Q: A lysine on a strand, just past a glycine, marks a site on Sex-regulated protein janus-B (janB) from Drosophila pseudoobscura pseudoobscura. I have an antibody Fv to consider against this protein.

The target is: MKILNCFSLIGQCAKPILRTYTSPAADLLKLPRVDIKEGKLRYLLLSVYIHGETKHARTVVRGWNTDSHDDIYYKNVRAMEKLGLCTKCLGGGKMDNDESARKIKIHGSCKTFGAANHHKTKEILLSSSKYKNFNITVKK

The starting Fv is: VH: EVQLVESGGGLVKPGGSLRLSCAASGFTFSDYSMSWVRQTPEKRLEWVAYISSGGSYTYFPDSVQGRFTISRDNAKNSLYLQMNSLRAEDTAVYYCTRDEYGDWEGFDYWGQGTTVTVSS VL: DIVMTQTPLSLSVTPGQPASISCKSSQSLLDSDGKTYLNWYLQKPGQSPQLLIYEVSNRFSGVPDRFSGSGSGTDFTLKISRVEAEDVGVYYCMQGTHFPWTFGGGTKVEIK

Predicted complex (target, then binder):
């Protein structure tokens, strides 16, 4: 049973229509630089790149209100692998995102991956349209 | 010196409402998240509400979720707990508490408490 | 919810003798940031609770060095090297690693 369709596909018409494949480069450029929730968060700083080609890696911030940094990591790794992309964790920490006050505090570390460069995280947040006018502090 | 002074406790019937206040002094109130912790007649301590330093997010345990709301007025250095649909098990001494600056968990300073009695 | 179990429920101590209080959690309190959010509080008679120890072993400002905390994972201990009369009251442990945050049932310390 098929078909479709298709029979006519005819056998004579052997025009394959193909393409459900998107390029990893296009998917990399479409990744949000920042995806964080509101509240008390654990966060990771991730480098995402096309497998074997780190020269055009994209650094992203991912923050979730979960019990473990590992949950954030594996969720993102699985999502990136579906897009044909590789992920390297650059470290983690914690983030208190108080959106109505437009305040974010960044601090802490991740046991598995170490502390992220929190000043790089701040830079990425301030480059986004949603967070560019926030008061973002890094705890000493 | 950090000071937290609660008020607004009293006797209320089941199903009633009550609003607690906490006046803060001796620290920069708007830099700190705040909580309410209650102590039952059996002397058990229960955390019941949390509010972020800017007031944008709150957390509650299931026992009070949907019945209690927490708010703050940073210009007045004041914290509030609105308690609705009160039950006998809400009878307790209610403490205003401060988290430590920048740290996650810490009820580091406590007020003297205000007593809430829910009774017919 | 994380259950925090304290033992003993009460403790009667001769002044100058040591005291030890146990707190056991139903799950590990080790956070994925590498810290363990386990606190100890003392409620003296007629007073509100006061913070003694945070993050397992750190004494809060003004707490005498006769108080020490230790432990990891699920098992924690508060020790008082020499109990004084001012140390009487109820001691509570509290965990802040897992939502909702929960307290132990308390240990009453008395002078005998």
């Amino acid at each position: 049973m098929k078909i479709l369709n298709c029979f006519s596909l005819i056998g004579q018409c052997a025009k394959p229509i193909l393409r459900t494949y998107t390029s990893p480069a296009a998917d990399l450029l479409k990744l949000p630089r920042v995806d964080i929730k509101e509240g008390k968060l654990r966060y990771l700083l991730l480098s995402v790149y096309i497998h074997g080609e780190t020269k055009h890696a994209r650094t992203v911030v991912r923050g979730w209100n979960t019990d473990s940094h590992d949950d954030i990591y594996y969720k993102n790794v699985r999502a990136m692998e579906k897009l044909g992309l590789c992920t390297k964790c650059l470290g983690g920490g914690k983030m208190d995102n108080d959106e109505s006050a437009r305040k974010i505090k960044i601090h802490g570390s991740c046991k598995t991956f170490g502390a992220a460069n929190h000043h790089k995280t701040k830079e990425i947040l301030l480059s986004s349209s949603k967070y560019k006018n926030f008061n973002i502090t890094v705890k000493k | 010196e950090v000071q937290l002074v609660e008020s607004g406790g009293g006797l209320v019937k089941p199903g009633g409402s009550l609003r607690l206040s906490c006046a803060a002094s001796g620290f920069t109130f708007s830099d700190y998240s705040m909580s309410w912790v209650r102590q039952t007649p059996e002397k058990r301590l229960e955390w019941v509400a949390y509010i972020s330093s800017g007031g944008s997010y709150t957390y509650f345990p299931d026992s009070v979720q949907g019945r209690f709301t927490i708010s703050r007025d940073n210009a007045k250095n004041s914290l509030y707990l609105q308690m609705n649909s009160l039950r006998a098990e809400d009878t307790a001494v209610y403490y205003c508490t401060r988290d430590e600056y920048g740290d996650w968990e810490g009820f580091d300073y406590w007020g003297q408490g205000t007593t809430v009695t829910v009774s017919s | 919810d994380i259950v925090m179990t304290q033992t003993p429920l009460s403790l009667s101590v001769t002044p100058g003798q040591p005291a030890s209080i146990s707190c056991k959690s139903s799950q590990s309190l080790l956070d994925s940031d590498g810290k363990t959010y386990l606190n100890w509080y003392l409620q003296k008679p007629g007073q509100s609770p006061q913070l003694l120890i945070y993050e397992v072993s750190n004494r809060f400002s003004g707490v005498p060095d006769r108080f020490s905390g230790s432990g990891s994972g699920t098992d924690f201990t508060l020790k008082i090297s020499r109990v004084e009369a001012e140390d009487v009251g109820v001691y509570y442990c509290m965990q802040g690693t897992h939502f909702p945050w929960t307290f132990g049932g308390g240990t009453k310390v008395e002078i005998k």

How should I read your answers?

A: Every structure and binding effect I describe is computed, and none is measured. Binder residues carry HC or LC, for heavy or light chain, and unprefixed residues are the target's. Numbering runs sequentially along each chain.

Q: Would ordering HC Y101->T give me a better binder than I have now?

A: No, it is predicted to be equally poor. Neither the start nor this design, with its smaller CDR-H3 side chain, settles reliably on janB. The start remains the running best.

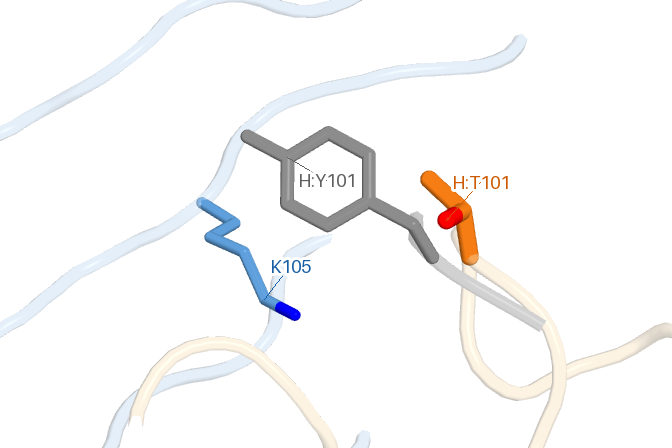
HC Y101->T is shown with K105, with the old side chain gray, the new one orange and the target blue. Each close-up shows one of several predicted models, with close polar atoms joined by dashes; the text follows the consensus of the predictions, so the two can differ.

Q: What does HC Y101->W/HC W104->Y/LC W101->Y do to the strength of the complex?

A: Nothing notable is predicted. Exchanging these aromatics leaves the binding position uncertain, so I keep the start.

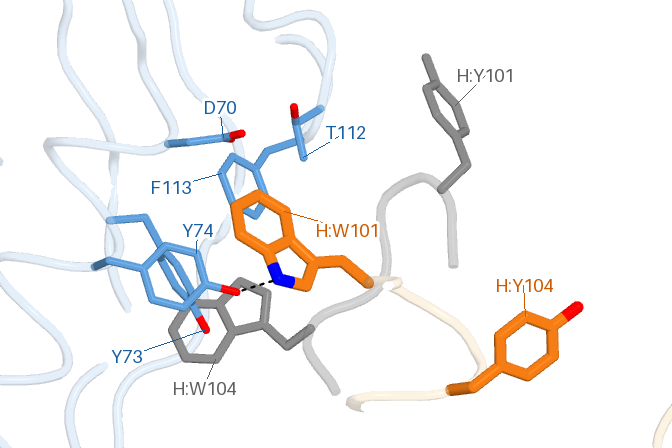
HC W104->Y/HC Y101->W appears with D70, Y73, Y74 and F113, the old binder overlaid on the new pose.

Q: Does HC S52->H/LC S32->N/LC H98->E reduce the binder's hold on the target?

A: No, the modelled hold stays just as poor. There are still no dependable contacts to interpret, and the start stands.

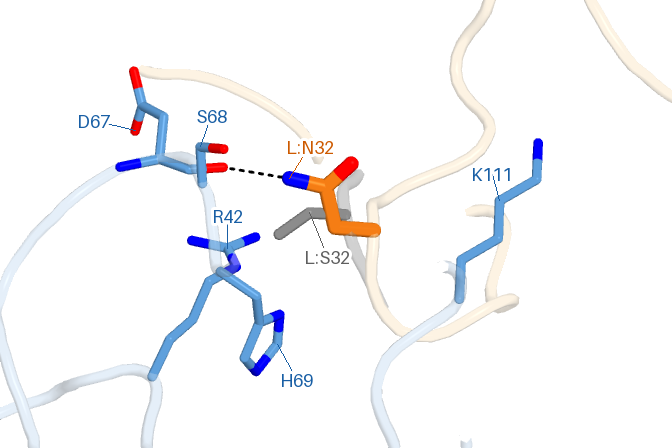
LC S32->N is shown with R42, S68, H69 and K111.

Q: What is the impact of HC S53->Y/HC Y101->W/HC E105->Y on binding strength?

A: Predicted strength increases, making this the running best. A defined interface emerges. In CDR-H2, HC Y53 hydrogen-bonds to the backbones of D96 and K103 and rests against those residues, D98, A101 and K105. HC W101 lies against K105 and K139, while HC Y105 makes no lasting contact.

Aromatic rings suit the long carbon stems of lysines, and tyrosine adds a hydroxyl for exposed backbone. HC W101 brings no gain in its earlier combination, so HC Y53 may matter, but no design isolates it.

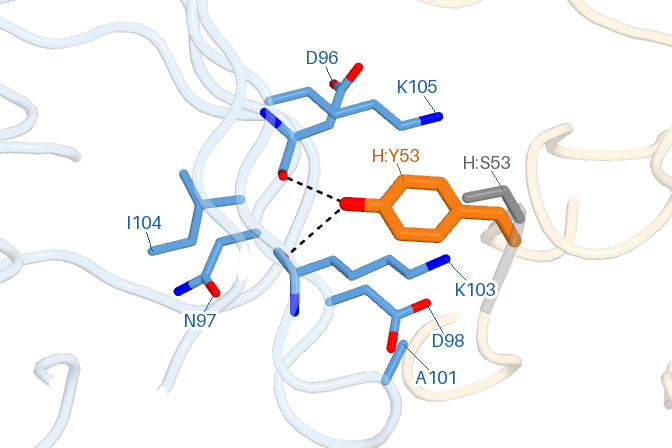
HC S53->Y is shown with D96, D98, A101, K103 and K105.

Q: Would HC S56->K/HC Y57->T/LC S32->T hurt how this binder sticks?

A: Yes, it is predicted to hurt, so I drop it. The Fv loses its defined placement. In the running best, HC S56 hydrogen-bonds to E38, HC Y57 covers G39, K40 and D98, and LC S32 hydrogen-bonds to R42, H69 and the K111 backbone. Enlarging the serines may crowd snug sites, and threonine probably cannot replace the ring.

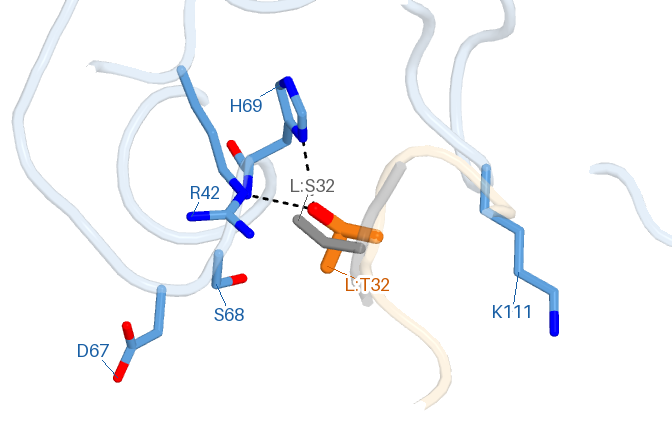
LC S32->T is shown with R42, S68, H69 and K111.

Q: Does HC W104->Y/HC Y105->E/LC W101->Y bind more tightly than the running best?

A: No, probably less tightly in the predictions, and it is not kept. Beforehand, LC W101 only grazes K40 and neither HC residue steadily touches janB. Afterwards the placement is uncertain, which those contacts do not explain.

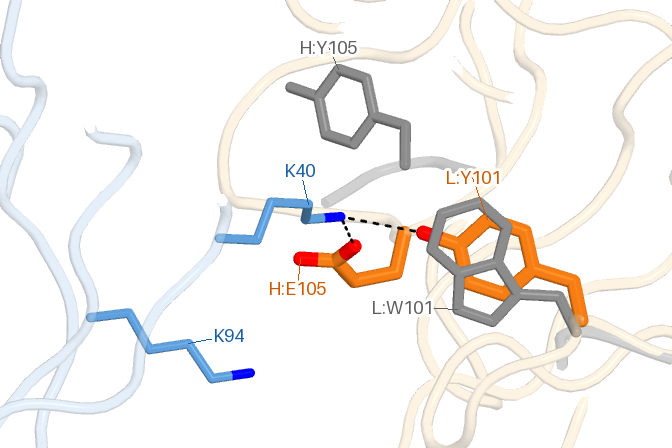
HC Y105->E/LC W101->Y appears with K40 and K94, the old binder overlaid on the new pose.

Q: Would ordering HC T97->A/HC D99->E/HC E100->T/HC Y105->E give me a better binder?

A: Yes, a far better one by prediction, and it becomes the running best. In CDR-H3, HC E99 and HC E105 form salt bridges with K40, where their predecessors have no stable contact. Glutamate reaches farther than aspartate and supplies a charge that tyrosine lacks. HC A97 stays off the target, and HC T100 gives up a faint touch on K139. The bridges plausibly drive the gain, though the mutations arrive together.

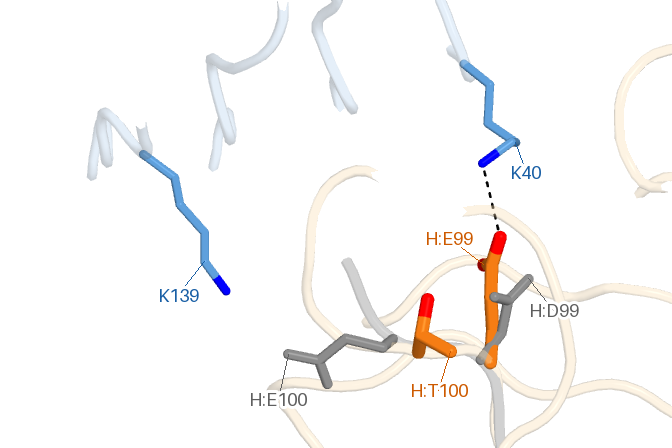
HC D99->E/HC E100->T is shown with K40 and K139.

Q: What does HC Y53->H/HC Y57->Q/HC E105->Q/LC S32->Q/LC D33->Y do to the strength of the complex?

A: It greatly weakens the modelled complex and is discarded. No clear binding position survives. The mutations remove the CDR-H2 rings around D98, enlarge the serine beside H69, and neutralize the acids paired with K40 and K94. Any of these could contribute.

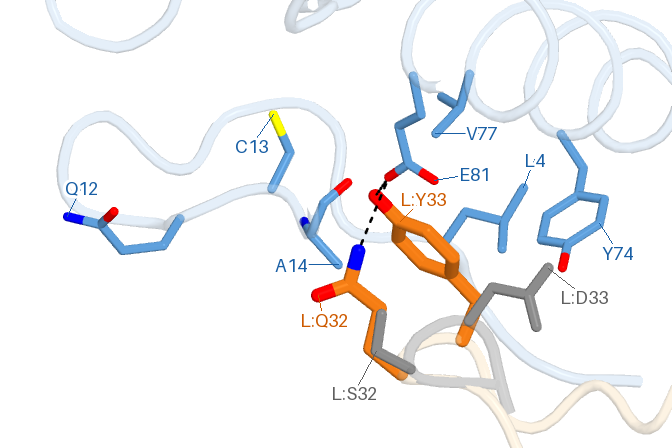
LC D33->Y/LC S32->Q appears with Q12, Y74, V77 and E81, the old binder overlaid on the new pose.

Q: Does HC S33->T/HC T100->E reduce the binder's hold?

A: Yes, the predicted hold falls sharply, so the running best stays. HC position 33, in CDR-H1, has no persistent contact either way, and HC E100 merely brushes K139. HC S52 even gains packing against D98, and HC S56 a backbone hydrogen bond to S100. The contacts leave this loss unexplained.

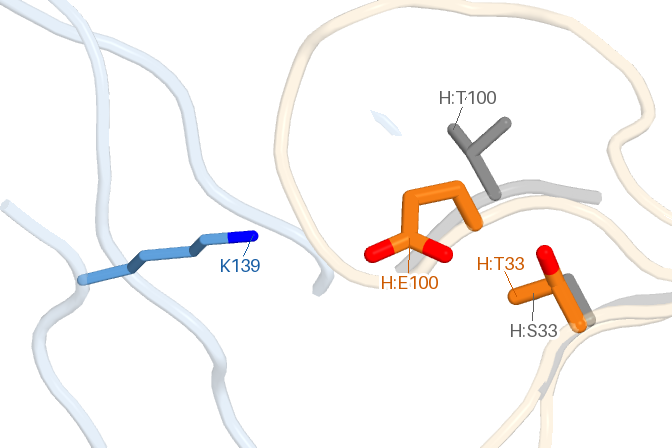
HC T100->E/HC S33->T is shown with K139.

Q: What is the impact of HC G55->E/HC S56->H/HC Y57->W/LC D33->S on binding strength?

A: Computed strength decreases greatly, and none of these is kept. The Fv no longer docks convincingly. In the running best, the backbones of HC G55 and HC S56 hydrogen-bond to D98, with HC Y57 alongside. Added bulk may distort that turn, and glutamate could repel D98. LC S33 also lacks the charge that pairs with K94.

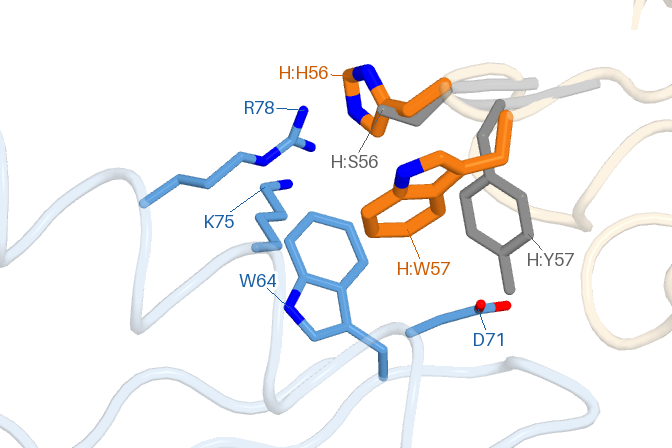
HC Y57->W/HC S56->H appears with W64, D71, K75 and R78, the old binder overlaid on the new pose.

Q: Would HC E99->Y/HC T100->E/HC D103->E/HC W104->L/HC G106->A hurt how this binder sticks?

A: No, it is expected to help, and this becomes the running best. HC Y99 trades a salt bridge with K40 for a glancing contact, HC E103 skims H107 as the aspartate does, and the other mutated residues make no firm contact.

The gains lie elsewhere: HC Y57 hydrogen-bonds to D96, and HC W101 adds packing against K94 and M95. A reshaped CDR-H3 may seat the tryptophan better, but no single mutation can take the credit.

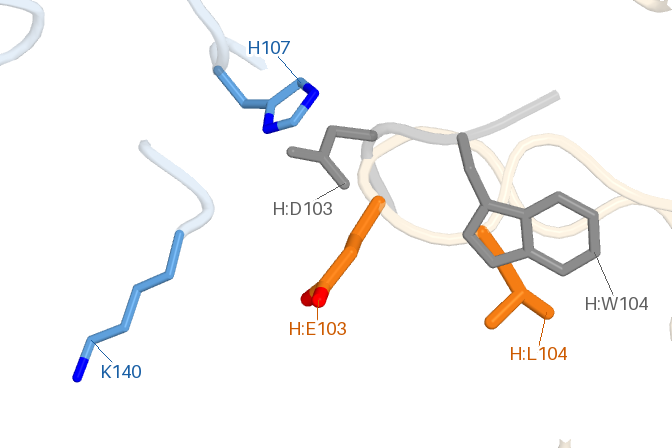
HC D103->E/HC W104->L is shown with H107 and K140.

Q: Does HC E103->D/HC E105->D/HC Y109->I bind more tightly than the running best?

A: No, it is predicted to bind less tightly, so I set it aside. HC D103 gains salt bridges with K139 and K140, but HC D105 loses the one with K40, presumably because aspartate is too short. HC position 109 engages nothing either way. Pairing with K40 may be worth more than pairing with the target's terminal lysines.

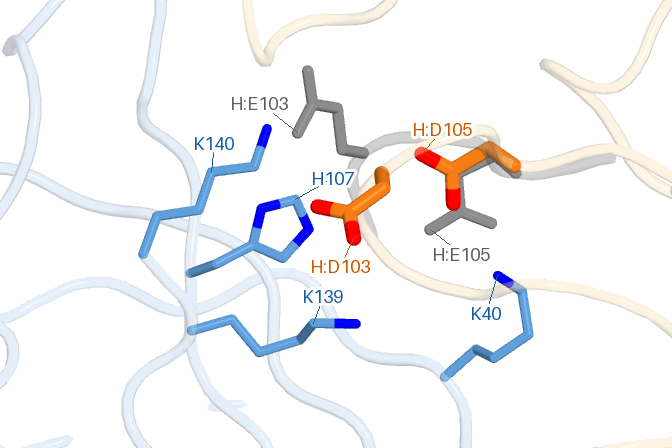
HC E103->D/HC E105->D is shown with K40, H107, K139 and K140.

Q: Would ordering HC S35->N/HC E103->D give me a better binder?

A: No, a worse one as modelled, leaving the running best unchanged. Neither new residue holds a contact, and the light touch on H107 disappears. HC D31 loses its salt bridge with K103 and its hydrogen bond to K105, while HC Y53 loses its bond to the D96 backbone. New contacts from HC S56, HC Y57 and HC W101 suggest a shifted fit that does not repay those losses.

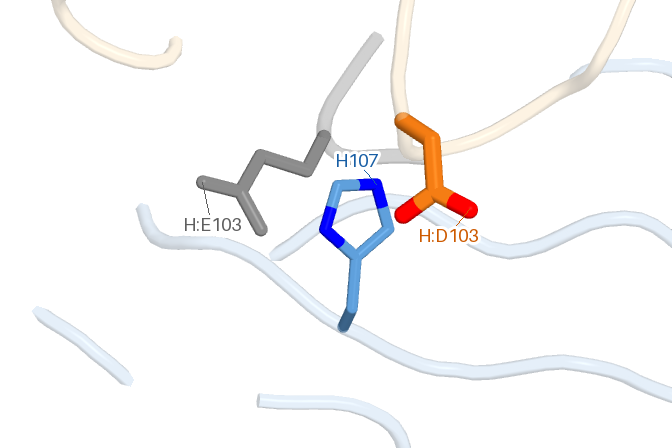
HC E103->D is shown with H107.

Q: What does HC A106->Y/LC G96->S/LC F99->Y do to the strength of the complex?

A: It weakens the predicted complex severely and is not carried forward. In CDR-L3, LC F99 lies against K40, whereas tyrosine scarcely reaches it. The other positions have no regular target contact before or after, yet HC W101 loses its packing against K94 and I106. Extra bulk may displace the loops.

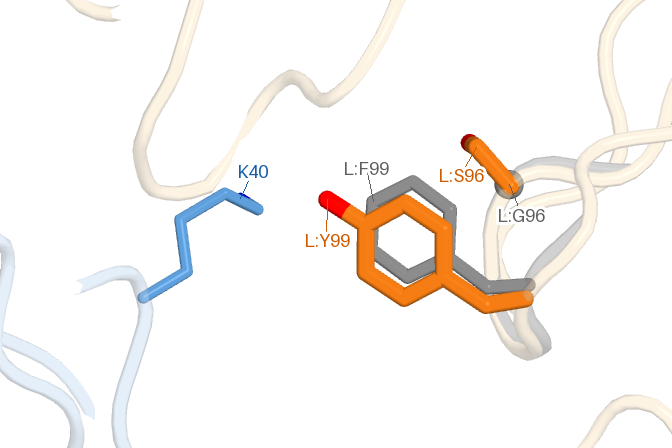
LC F99->Y/LC G96->S is shown with K40.

Q: Which design is best overall?

A: The one carrying HC S53->Y/HC T97->A/HC D99->Y/HC Y101->W/HC D103->E/HC W104->L/HC G106->A, with LC unchanged. It is predicted to bind far better than the start, through a confidently modelled interface.

Its sequence is: VH: EVQLVESGGGLVKPGGSLRLSCAASGFTFSDYSMSWVRQTPEKRLEWVAYISYGGSYTYFPDSVQGRFTISRDNAKNSLYLQMNSLRAEDTAVYYCARYEWGELEAFDYWGQGTTVTVSS VL: DIVMTQTPLSLSVTPGQPASISCKSSQSLLDSDGKTYLNWYLQKPGQSPQLLIYEVSNRFSGVPDRFSGSGSGTDFTLKISRVEAEDVGVYYCMQGTHFPWTFGGGTKVEIK

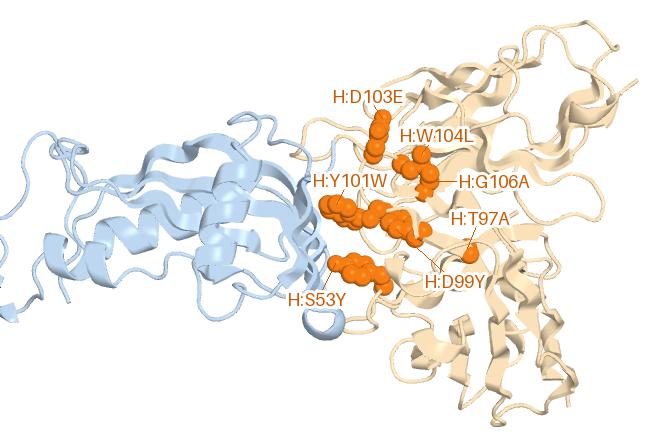
The whole final complex shows the target in pale blue and the binder in pale orange, with side chains that differ from the start as orange spheres.

Q: What does this target want from a binder?

A: The predictions favor aromatics along its lysines and acids at their charged tips. K40 takes packing from HC Y50, HC Y57, HC Y59 and LC F99, plus a salt bridge from HC E105. HC Y53 fits between D96 and K103, and HC W101 spans the strands bearing K94 and K105. HC D31 pairs with K103, LC D31 with R42 and K94, and LC D33 with K94.

They also favor small residues where hydrogen bonds are close: HC S52, HC G54, HC G55 and HC S56 around D98, and LC S32 beside H69. Although the evidence comes from combined mutations, it argues against crowding those sites, removing the CDR-H2 tyrosines, shortening HC E105 or neutralizing the paired acids. An extra salt bridge alone does not ensure better predicted binding.